Client: The site I'm asking about has a proline in a short loop between two helices. It belongs to a helix-turn-helix protein from Actinomycetes, possibly just one domain of it, and the binder is an antibody Fv.

Target: MPPKKLPDQRTRVRRLKTPEVSELTGIPQSTLRWWRHEDRGPESYVLEGSVVYDEDKVLAWVDAQKAASVRGGVR

Starting design: VH: QVQLVQSGAEVKKPGSSVKVSCKASGGTFSLYGISWVRQAPGQGLEWMGGIILRWGTINYAQKFQGRVTITADESTSTAYMELSSLRSEDTAVYYCARGPLLHPYLFGIWGQGTMVTVSS VL: DIQMTQSPSTLSASVGDRVTITCRASRDISDYLAWYQQKPGKAPKLLIYLASYLQSGVPSRFSGSGSGTEFTLTISSLQPDDFATYYCQQYDPNPPATFGGGTKVEIK

The predicted pose of the binder on its target:
Amino acid sequence: MPPKKLPDQRTRVRRLKTPEVSELTGIPQSTLRWWRHEDRGPESYVLEGSVVYDEDKVLAWVDAQKAASVRGGVR
Amino acid sequence: QVQLVQSGAEVKKPGSSVKVSCKASGGTFSLYGISWVRQAPGQGLEWMGGIILRWGTINYAQKFQGRVTITADESTSTAYMELSSLRSEDTAVYYCARGPLLHPYLFGIWGQGTMVTVSS
Amino acid sequence: DIQMTQSPSTLSASVGDRVTITCRASRDISDYLAWYQQKPGKAPKLLIYLASYLQSGVPSRFSGSGSGTEFTLTISSLQPDDFATYYCQQYDPNPPATFGGGTKVEIK
Repeated sequence: MPPKKLPDQRTRVRRLKTPEVSELTGIPQSTLRWWRHEDRGPESYVLEGSVVYDEDKVLAWVDAQKAASVRGGVR
Repeated sequence: QVQLVQSGAEVKKPGSSVKVSCKASGGTFSLYGISWVRQAPGQGLEWMGGIILRWGTINYAQKFQGRVTITADESTSTAYMELSSLRSEDTAVYYCARGPLLHPYLFGIWGQGTMVTVSS
Repeated sequence: DIQMTQSPSTLSASVGDRVTITCRASRDISDYLAWYQQKPGKAPKLLIYLASYLQSGVPSRFSGSGSGTEFTLTISSLQPDDFATYYCQQYDPNPPATFGGGTKVEIK
């Protein structure tokens, strides 16, 4: 769905490079690069010759990992 | 660069409480886990508890349950640890430490430590 | 709670020596094992995570190995900056986090 209003530059999605994603998630950089090669893991793309991740997409992916792993826990 | 800066040293009497602050700079506080780890003089490291704001999770080590309270203020990027009913055995350096969301107890960044001395 | 047993408690070594420190978990922790270095008066510094991955900025003379219950930290050629106390730690998502008792590496 297209946005209903023009985005403010101050609300632009923060872009992370692979080392920053590794720091945020705890996943090794080599694993993140391997997952991208296999077309899996957090969503990534190329911007100006560099692999980048949108922070909100990385966080959504992290939330999904936690949700998928929940067993028998708090209700 | 992300840093965790803790409040200064404290000297306390037995039976009182202490509240140590841990301010994160250079990063988004709510996207990580913050834990408190203490070290008595000449001793090893002991995890006390931790908080993850994104998921609303607070956990305490059983040894400190009932005496420790961990809170955070997202607007100031500051976590707090309060330890009550202090005794001489609580004399230690108290560290805050930051871990990633999927591994909140993997401590990649540590505060400088806060010495708390409990003496009569 | 997962008990972490670290050995030796103290180790005397010379610059250039190969140093090996071992850590045993009381139950299987897969590869969720970290190694920290601590110098007197300083906070611990993360060296190794997932048993074998070097944290950014850590010299390649440090390496880690193991999985399950048995783990090692190796310093291939000890440098003057490496005289410190080393701790292993399991970081299973289920609390509590627990540390080994530490290994003090001293100048011989």

Consultant: That proline is P28. Nothing here has been assayed, so all structures and binding effects are computed. Numbering runs sequentially along each chain; antibody residues carry VH or VL, and unlabelled ones are the target's. Each variant is compared with the working design, the best so far.

Client: Is VH L31I + VH R54V + VH L101A + VL L50Y likely to hurt the interaction?

Consultant: VH L31 rests on L24 and L59, VH R54 touches L59 and forms a salt bridge with D63, VH L101 meets V62, and VL L50 meets P28. Yes, it likely hurts badly. No reliable pose emerges, perhaps because the salt bridge goes while several hydrophobic contacts change shape.

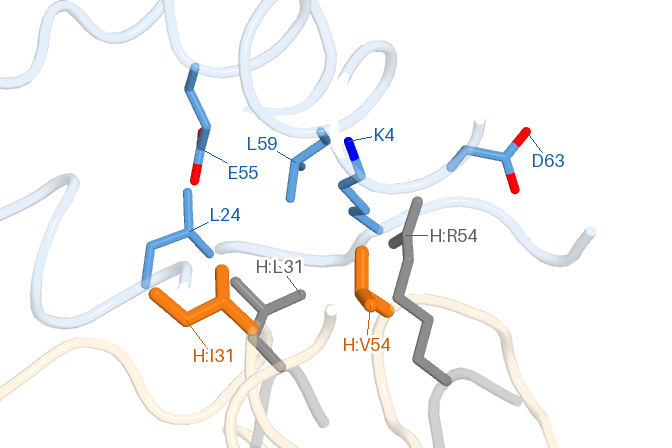
VH L31I and VH R54V near L24, L59 and D63, with old side chains gray, new ones orange and target residues blue. Throughout, dashed lines are the polar contacts of just the one model drawn; some don't hold up in repeat predictions, and the text doesn't count them.

Client: Does VH T28D + VH P100L + VH L102T + VL Y53V improve complementarity?

Consultant: VH T28 hydrogen-bonds to R14, and VL Y53 lies against P28. In CDR-H3, VH P100 covers T25 and G26, while VH L102 touches I27, W61 and V62. No, predicted binding worsens sharply, and the placement is uncertain. A small, polar threonine may suit that hydrophobic patch poorly, though any of the changes could contribute.

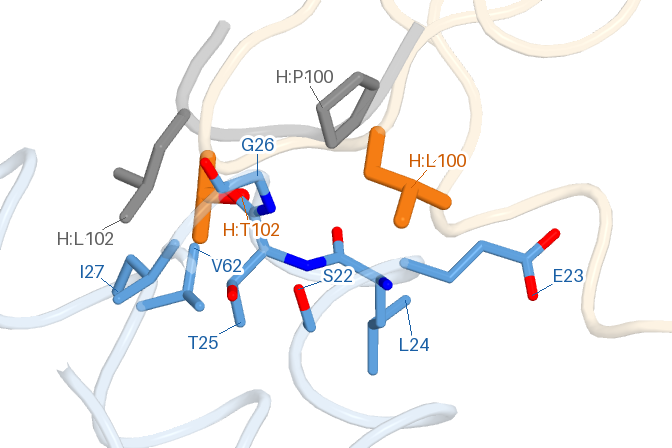
VH L102T and VH P100L near T25, G26, I27 and V62, overlaid on the earlier pose.

Client: Is binding preserved with VH R54K + VL Y49F?

Consultant: VH R54 meets L59 and D63, and the framework residue VL Y49 touches P28. No, it's predicted to fall. Phenylalanine keeps P28 and lysine keeps the salt bridge, but the L59 contact goes, as does a hydrogen bond from VH W55 to D63. Charge alone may not be enough there.

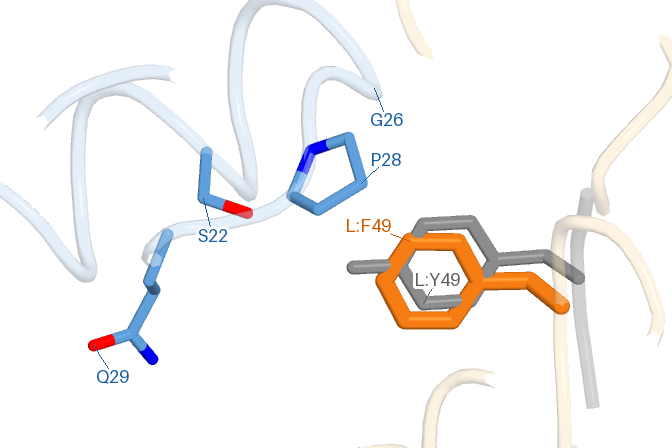
VL Y49F beside G26, P28 and Q29.

Client: Would VH L102F + VL L50F weaken the interaction?

Consultant: The first leucine sits against I27, W61 and V62, the second against P28. Yes, it likely would. The model finds no dependable pose; a rigid ring may be too bulky at one or both positions.

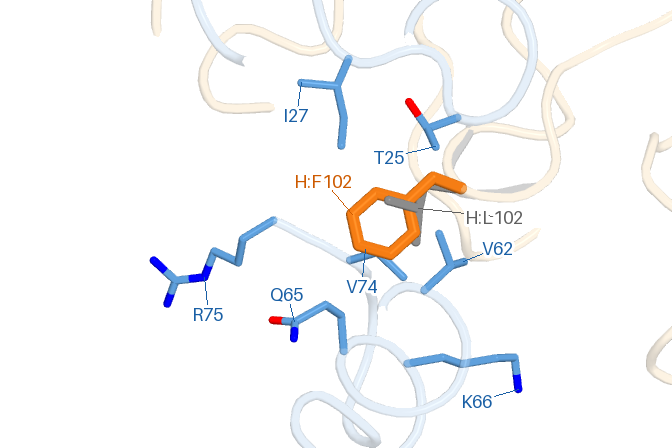
VH L102F near T25, I27, V62 and Q65.

Client: Does VH R54T + VH P100G make a better fit?

Consultant: The arginine reaches L59 and D63, and the proline lies over T25 and G26. No, modelled binding is much worse, with no convincing pose. Threonine is probably too short to replace arginine, and glycine may loosen CDR-H3.

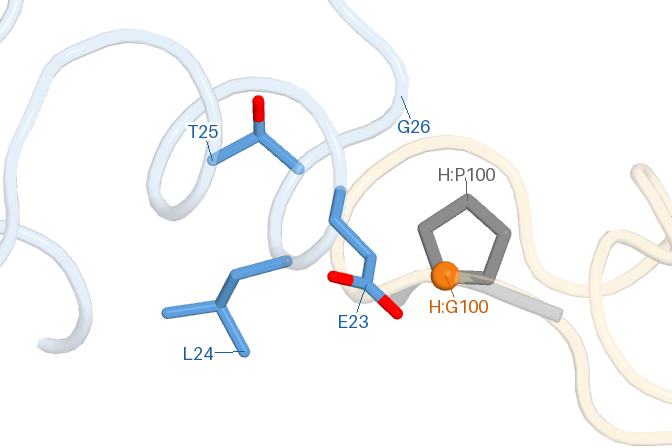
VH P100G near T25 and G26, overlaid on the earlier pose.

Client: Does binding hold up with VH R54Y + VH H103Y?

Consultant: VH R54 pairs with D63 beside L59, and VH H103 touches G26. It's predicted to hold and improve, so this becomes the working design. VH Y54 lies against L59 and D63 and hydrogen-bonds to D63, while VH Y103 stays on G26. VH Y32 gains contact with E23, and VH W55 loses its bond to D63. Tyrosine plausibly suits adjoining greasy and acidic residues by offering both a ring and a hydroxyl, although the two changes share the credit.

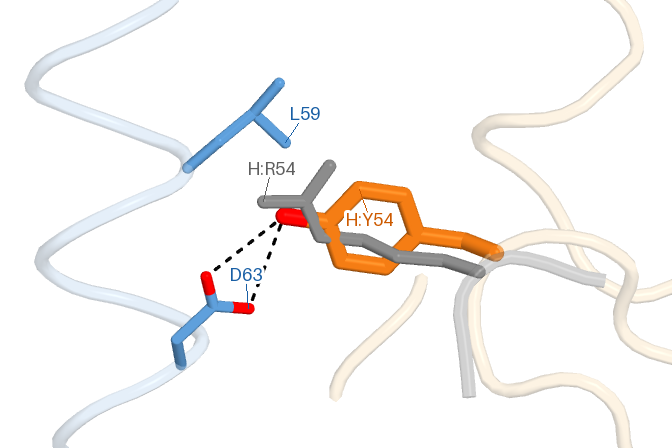
VH R54Y beside L59 and D63.

Client: Is VH Y54K + VL Y53W likely to cost anything?

Consultant: These tyrosines hold L59 and D63, and P28, respectively. Yes, the expected cost is large. Lysine forms a salt bridge with D63 but leaves L59, and tryptophan touches P28 and S30. VH W55 regains its bond to D63, and VH L102 gains contact with I27 and a backbone bond to T25. Those additions don't explain the drop; losing the ring against L59 might.

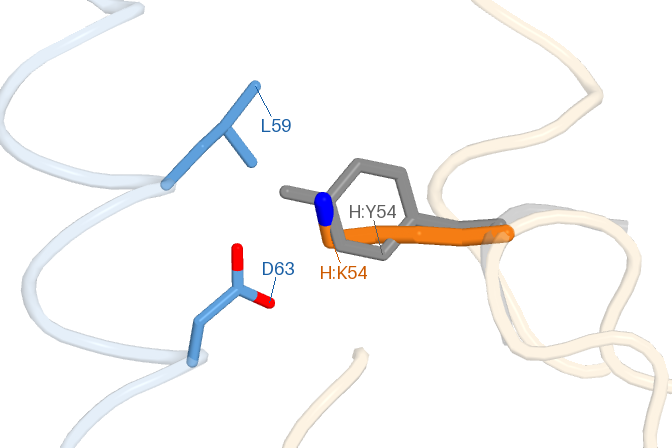
VH Y54K near L59 and D63.

Client: Does VH Y103L + VL Y91F improve the interface?

Consultant: VH Y103 touches G26, and VL Y91 has no stable target contact. No, predicted binding is about unchanged, so the working design stays. Leucine still covers G26, phenylalanine makes no lasting contact, and VH L102 gains a backbone bond to T25. Covering G26 apparently doesn't require a ring.

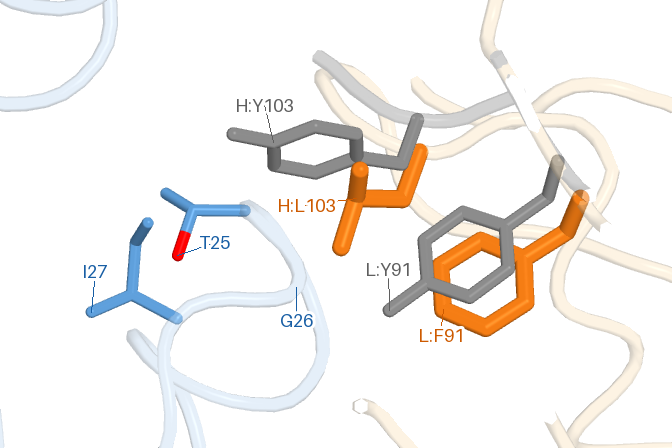
VH Y103L and VL Y91F, with T25, G26 and I27.

Client: Is binding retained with VH L31W + VH L102A + VH Y103F + VL Y49L?

Consultant: In order, the old residues touch L24 and L59, W61 and V62, G26, and P28. No, it's greatly reduced in the prediction, and the pose is unreliable. Tryptophan could crowd one hydrophobic contact while alanine empties another.

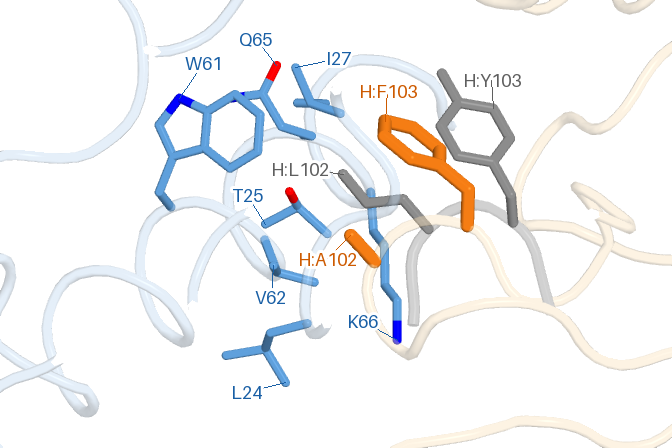
VH L102A and VH Y103F near T25, I27, W61 and V62.

Client: Would VH G33A + VH G108R + VL Y32L + VL Y91F harm the interaction?

Consultant: None of those positions touches the target consistently. No, it should actually help, and all four changes enter the working design. VH R108 hydrogen-bonds to the side chain and backbone of S22 and lies against E23. VH L102 gains contact with I27 and the backbone bond to T25. The other three still make no regular contact. A long, positive side chain reaching a polar, acidic edge is the likeliest reason, but it isn't tested alone.

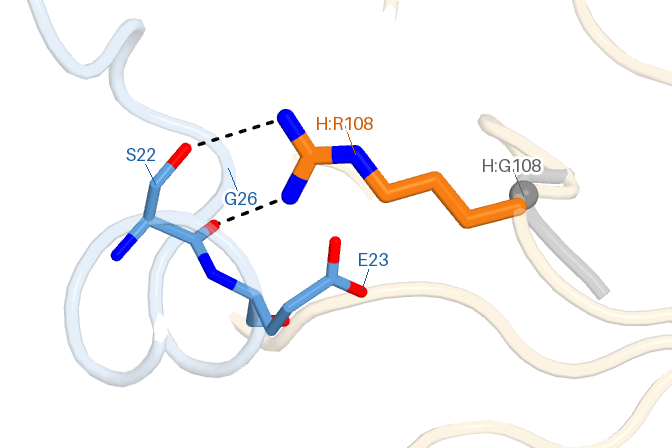
VH G108R beside S22, E23 and G26.

Client: Does VH T28F + VH Y32H + VH Y54L + VL Y49M fit the target more closely?

Consultant: VH T28 now only grazes R14 and E55, VH Y32 rests on L24, VH Y54 holds L59 and D63, and VL Y49 meets P28. No, computed binding is far worse. Phenylalanine reaches R14 and L16, histidine keeps L24 and bonds to the E23 backbone, and methionine keeps P28. But VH L54 has no stable contact, which may outweigh those gains.

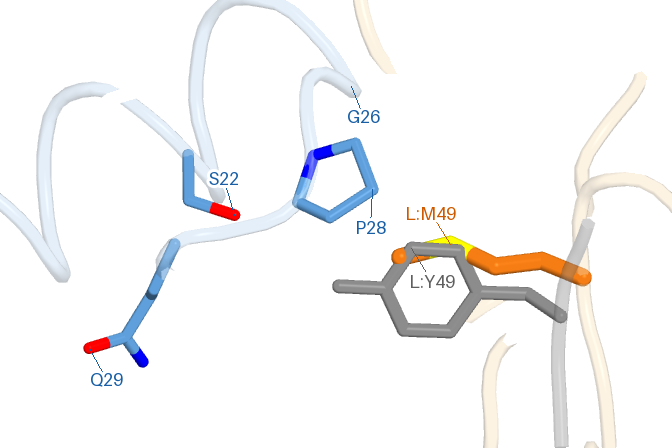
VL Y49M near G26, P28 and Q29.

Client: Is binding maintained with VH Y32W + VL S56Q?

Consultant: VH Y32 touches L24, and VL S56 brushes Q29. Yes, it's essentially maintained in the model, and the working design stands. Glutamine hydrogen-bonds to Q29, but tryptophan slips off L24 and VH R108 loses its bond to the S22 side chain. The gain and losses may cancel.

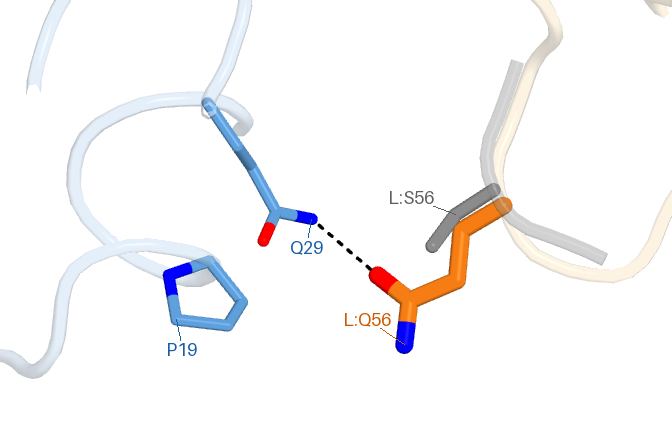
VL S56Q near P19 and Q29.

Client: Is VH I52T + VL P95S likely to be harmful?

Consultant: These sit in CDR-H2 and CDR-L3, neither in regular contact with the target. No, it should help, and both are carried forward. Neither new residue forms a stable contact, so the contacts don't explain the gain. An effect on loop shape is possible.

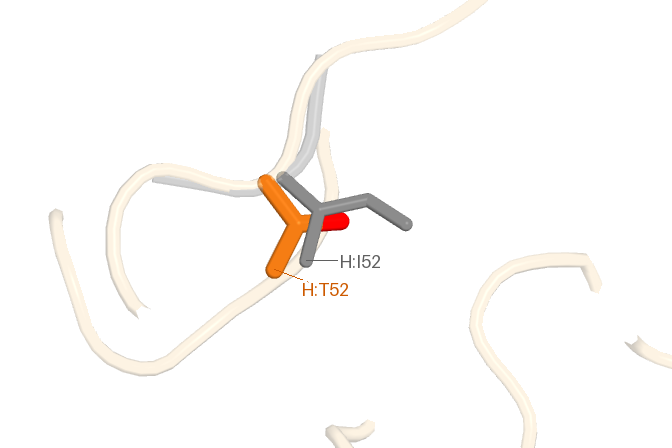
VH I52T, with no target residue close enough to show.

Client: Does VH W55Y + VH R108L increase complementarity?

Consultant: VH W55 spans V62 and K66, while VH R108 bonds to S22 and now forms a salt bridge with E23. No, predicted binding worsens. Tyrosine keeps K66 and bonds to D63 but leaves V62. Leucine touches E23 yet can't supply arginine's hydrogen bonds or charge. Either loss could matter.

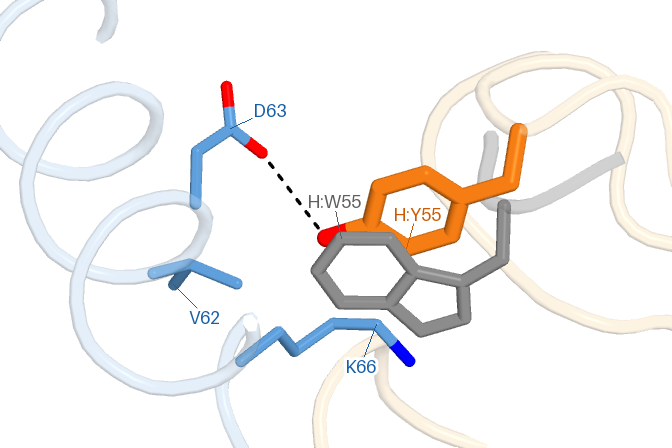
VH W55Y beside V62, D63 and K66.

Client: Is binding preserved with VH Y32D + VH Y54Q + VH L102V + VL Q55N?

Consultant: VH Y32 covers E23 and L24, and VH Y54 covers L59 and D63. VH L102 bonds to the T25 backbone and touches T25, I27, W61 and V62, while VL Q55 skims E23. No, it's expected to drop steeply, and no trustworthy pose remains. Aspartate may repel E23, and valine may be too short for the hydrophobic patch.

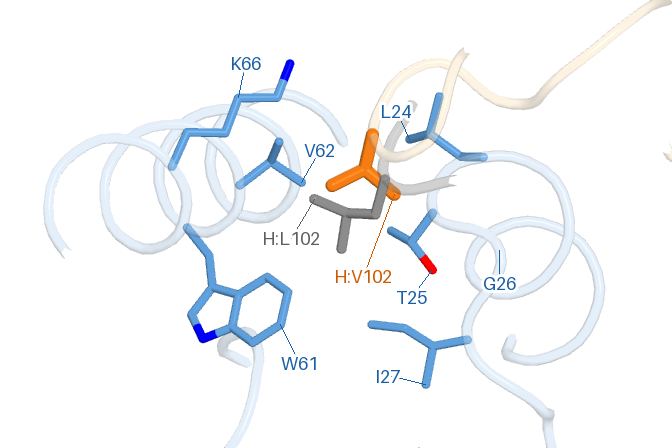
VH L102V near T25, I27, W61 and V62.

Client: Would VH L101I + VH Y103H + VL Y49F + VL Y53K hurt?

Consultant: VH L101 touches L24 and V62 and bonds to the L24 backbone, VH Y103 covers G26, and both VL tyrosines meet P28. Yes, it likely hurts a great deal. Most contacts persist, including the backbone bond, but isoleucine no longer packs against L24 and VH L102 leaves W61. Branching nearer the backbone may disturb the loop's fit, and lysine may cover proline less well than a ring does.

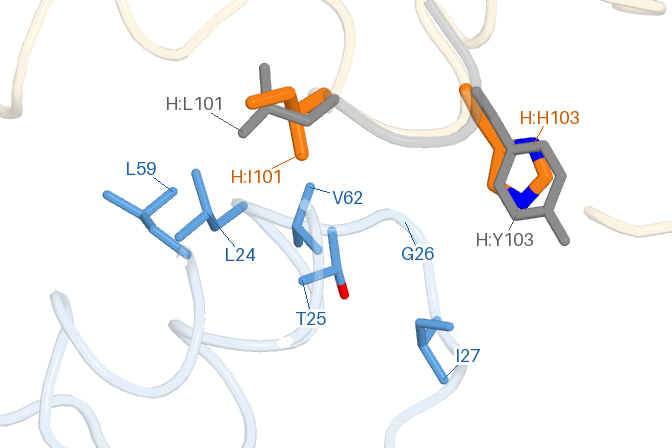
VH L101I and VH Y103H near L24, G26 and V62.

Client: Does VH Y54F + VL L50V improve the fit?

Consultant: VH Y54 rests on L59 and D63, its hydroxyl bonding to D63, and VL L50 touches P28. No, modelled binding worsens. Phenylalanine keeps the packing without the hydrogen bond, and the shorter valine hardly reaches P28. Both losses plausibly contribute.

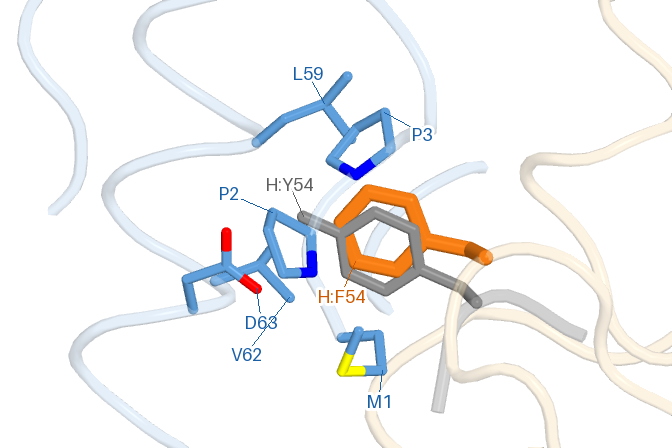
VH Y54F near L59, V62 and D63.

Client: Does binding survive VH Y54N + VH P100H?

Consultant: The tyrosine engages L59 and D63, and the proline covers T25 and G26. No, it's predicted to be much reduced, with no settled pose. Asparagine lacks tyrosine's reach and ring, and histidine may not fit where the compact proline does.

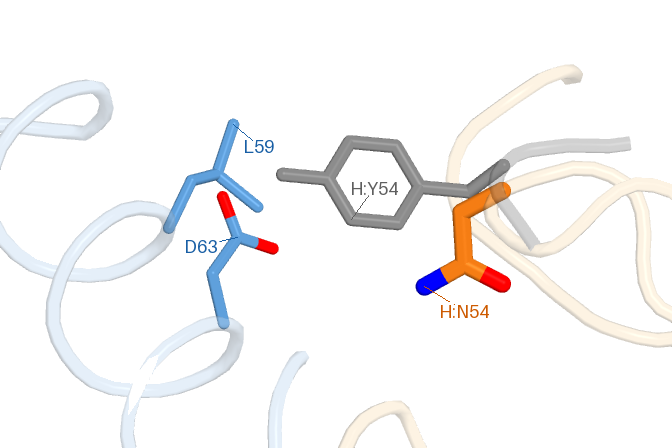
VH Y54N near L59 and D63, overlaid on the earlier pose.

Client: Which design comes out best overall?

Consultant: The one carrying VH G33A + VH I52T + VH R54Y + VH H103Y + VH G108R + VL Y32L + VL Y91F + VL P95S. It's predicted to bind far better than the start, with a confidently modelled interface.

Final design: VH: QVQLVQSGAEVKKPGSSVKVSCKASGGTFSLYAISWVRQAPGQGLEWMGGITLYWGTINYAQKFQGRVTITADESTSTAYMELSSLRSEDTAVYYCARGPLLYPYLFRIWGQGTMVTVSS VL: DIQMTQSPSTLSASVGDRVTITCRASRDISDLLAWYQQKPGKAPKLLIYLASYLQSGVPSRFSGSGSGTEFTLTISSLQPDDFATYYCQQFDPNSPATFGGGTKVEIK

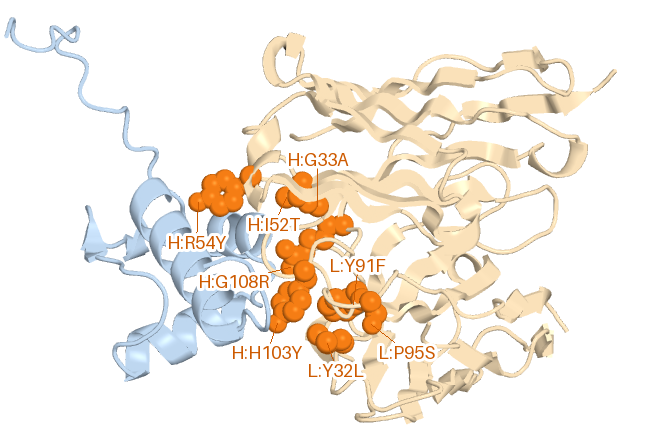
The whole final complex, with the target pale blue, the binder pale orange and side chains that differ from the start as orange spheres.

Client: So what does this target want from a binder?

Consultant: The predictions favor a hydrophobic centre with polar contacts at its edges. VH P100, VH L101 and VH L102 fit along L24 to I27, with the leucines bonding to the target's backbone and reaching V62, and VH L102 also meeting W61. VH L31 and VH Y32 cover L24, VH W55 spans V62 and K66, and VL Y49, VL L50 and VL Y53 surround P28. Over G26, VH position 103 appears to accept tyrosine or leucine.

At the edges, they favor tyrosine at VH position 54, with its ring on L59 and its hydroxyl on D63, and arginine at VH position 108 for S22 and E23.

They disfavor replacing that tyrosine or arginine, swapping VH P100, resizing the central leucines or trimming the side chains around P28. Since every variant combines changes, these preferences are inferences about individual positions.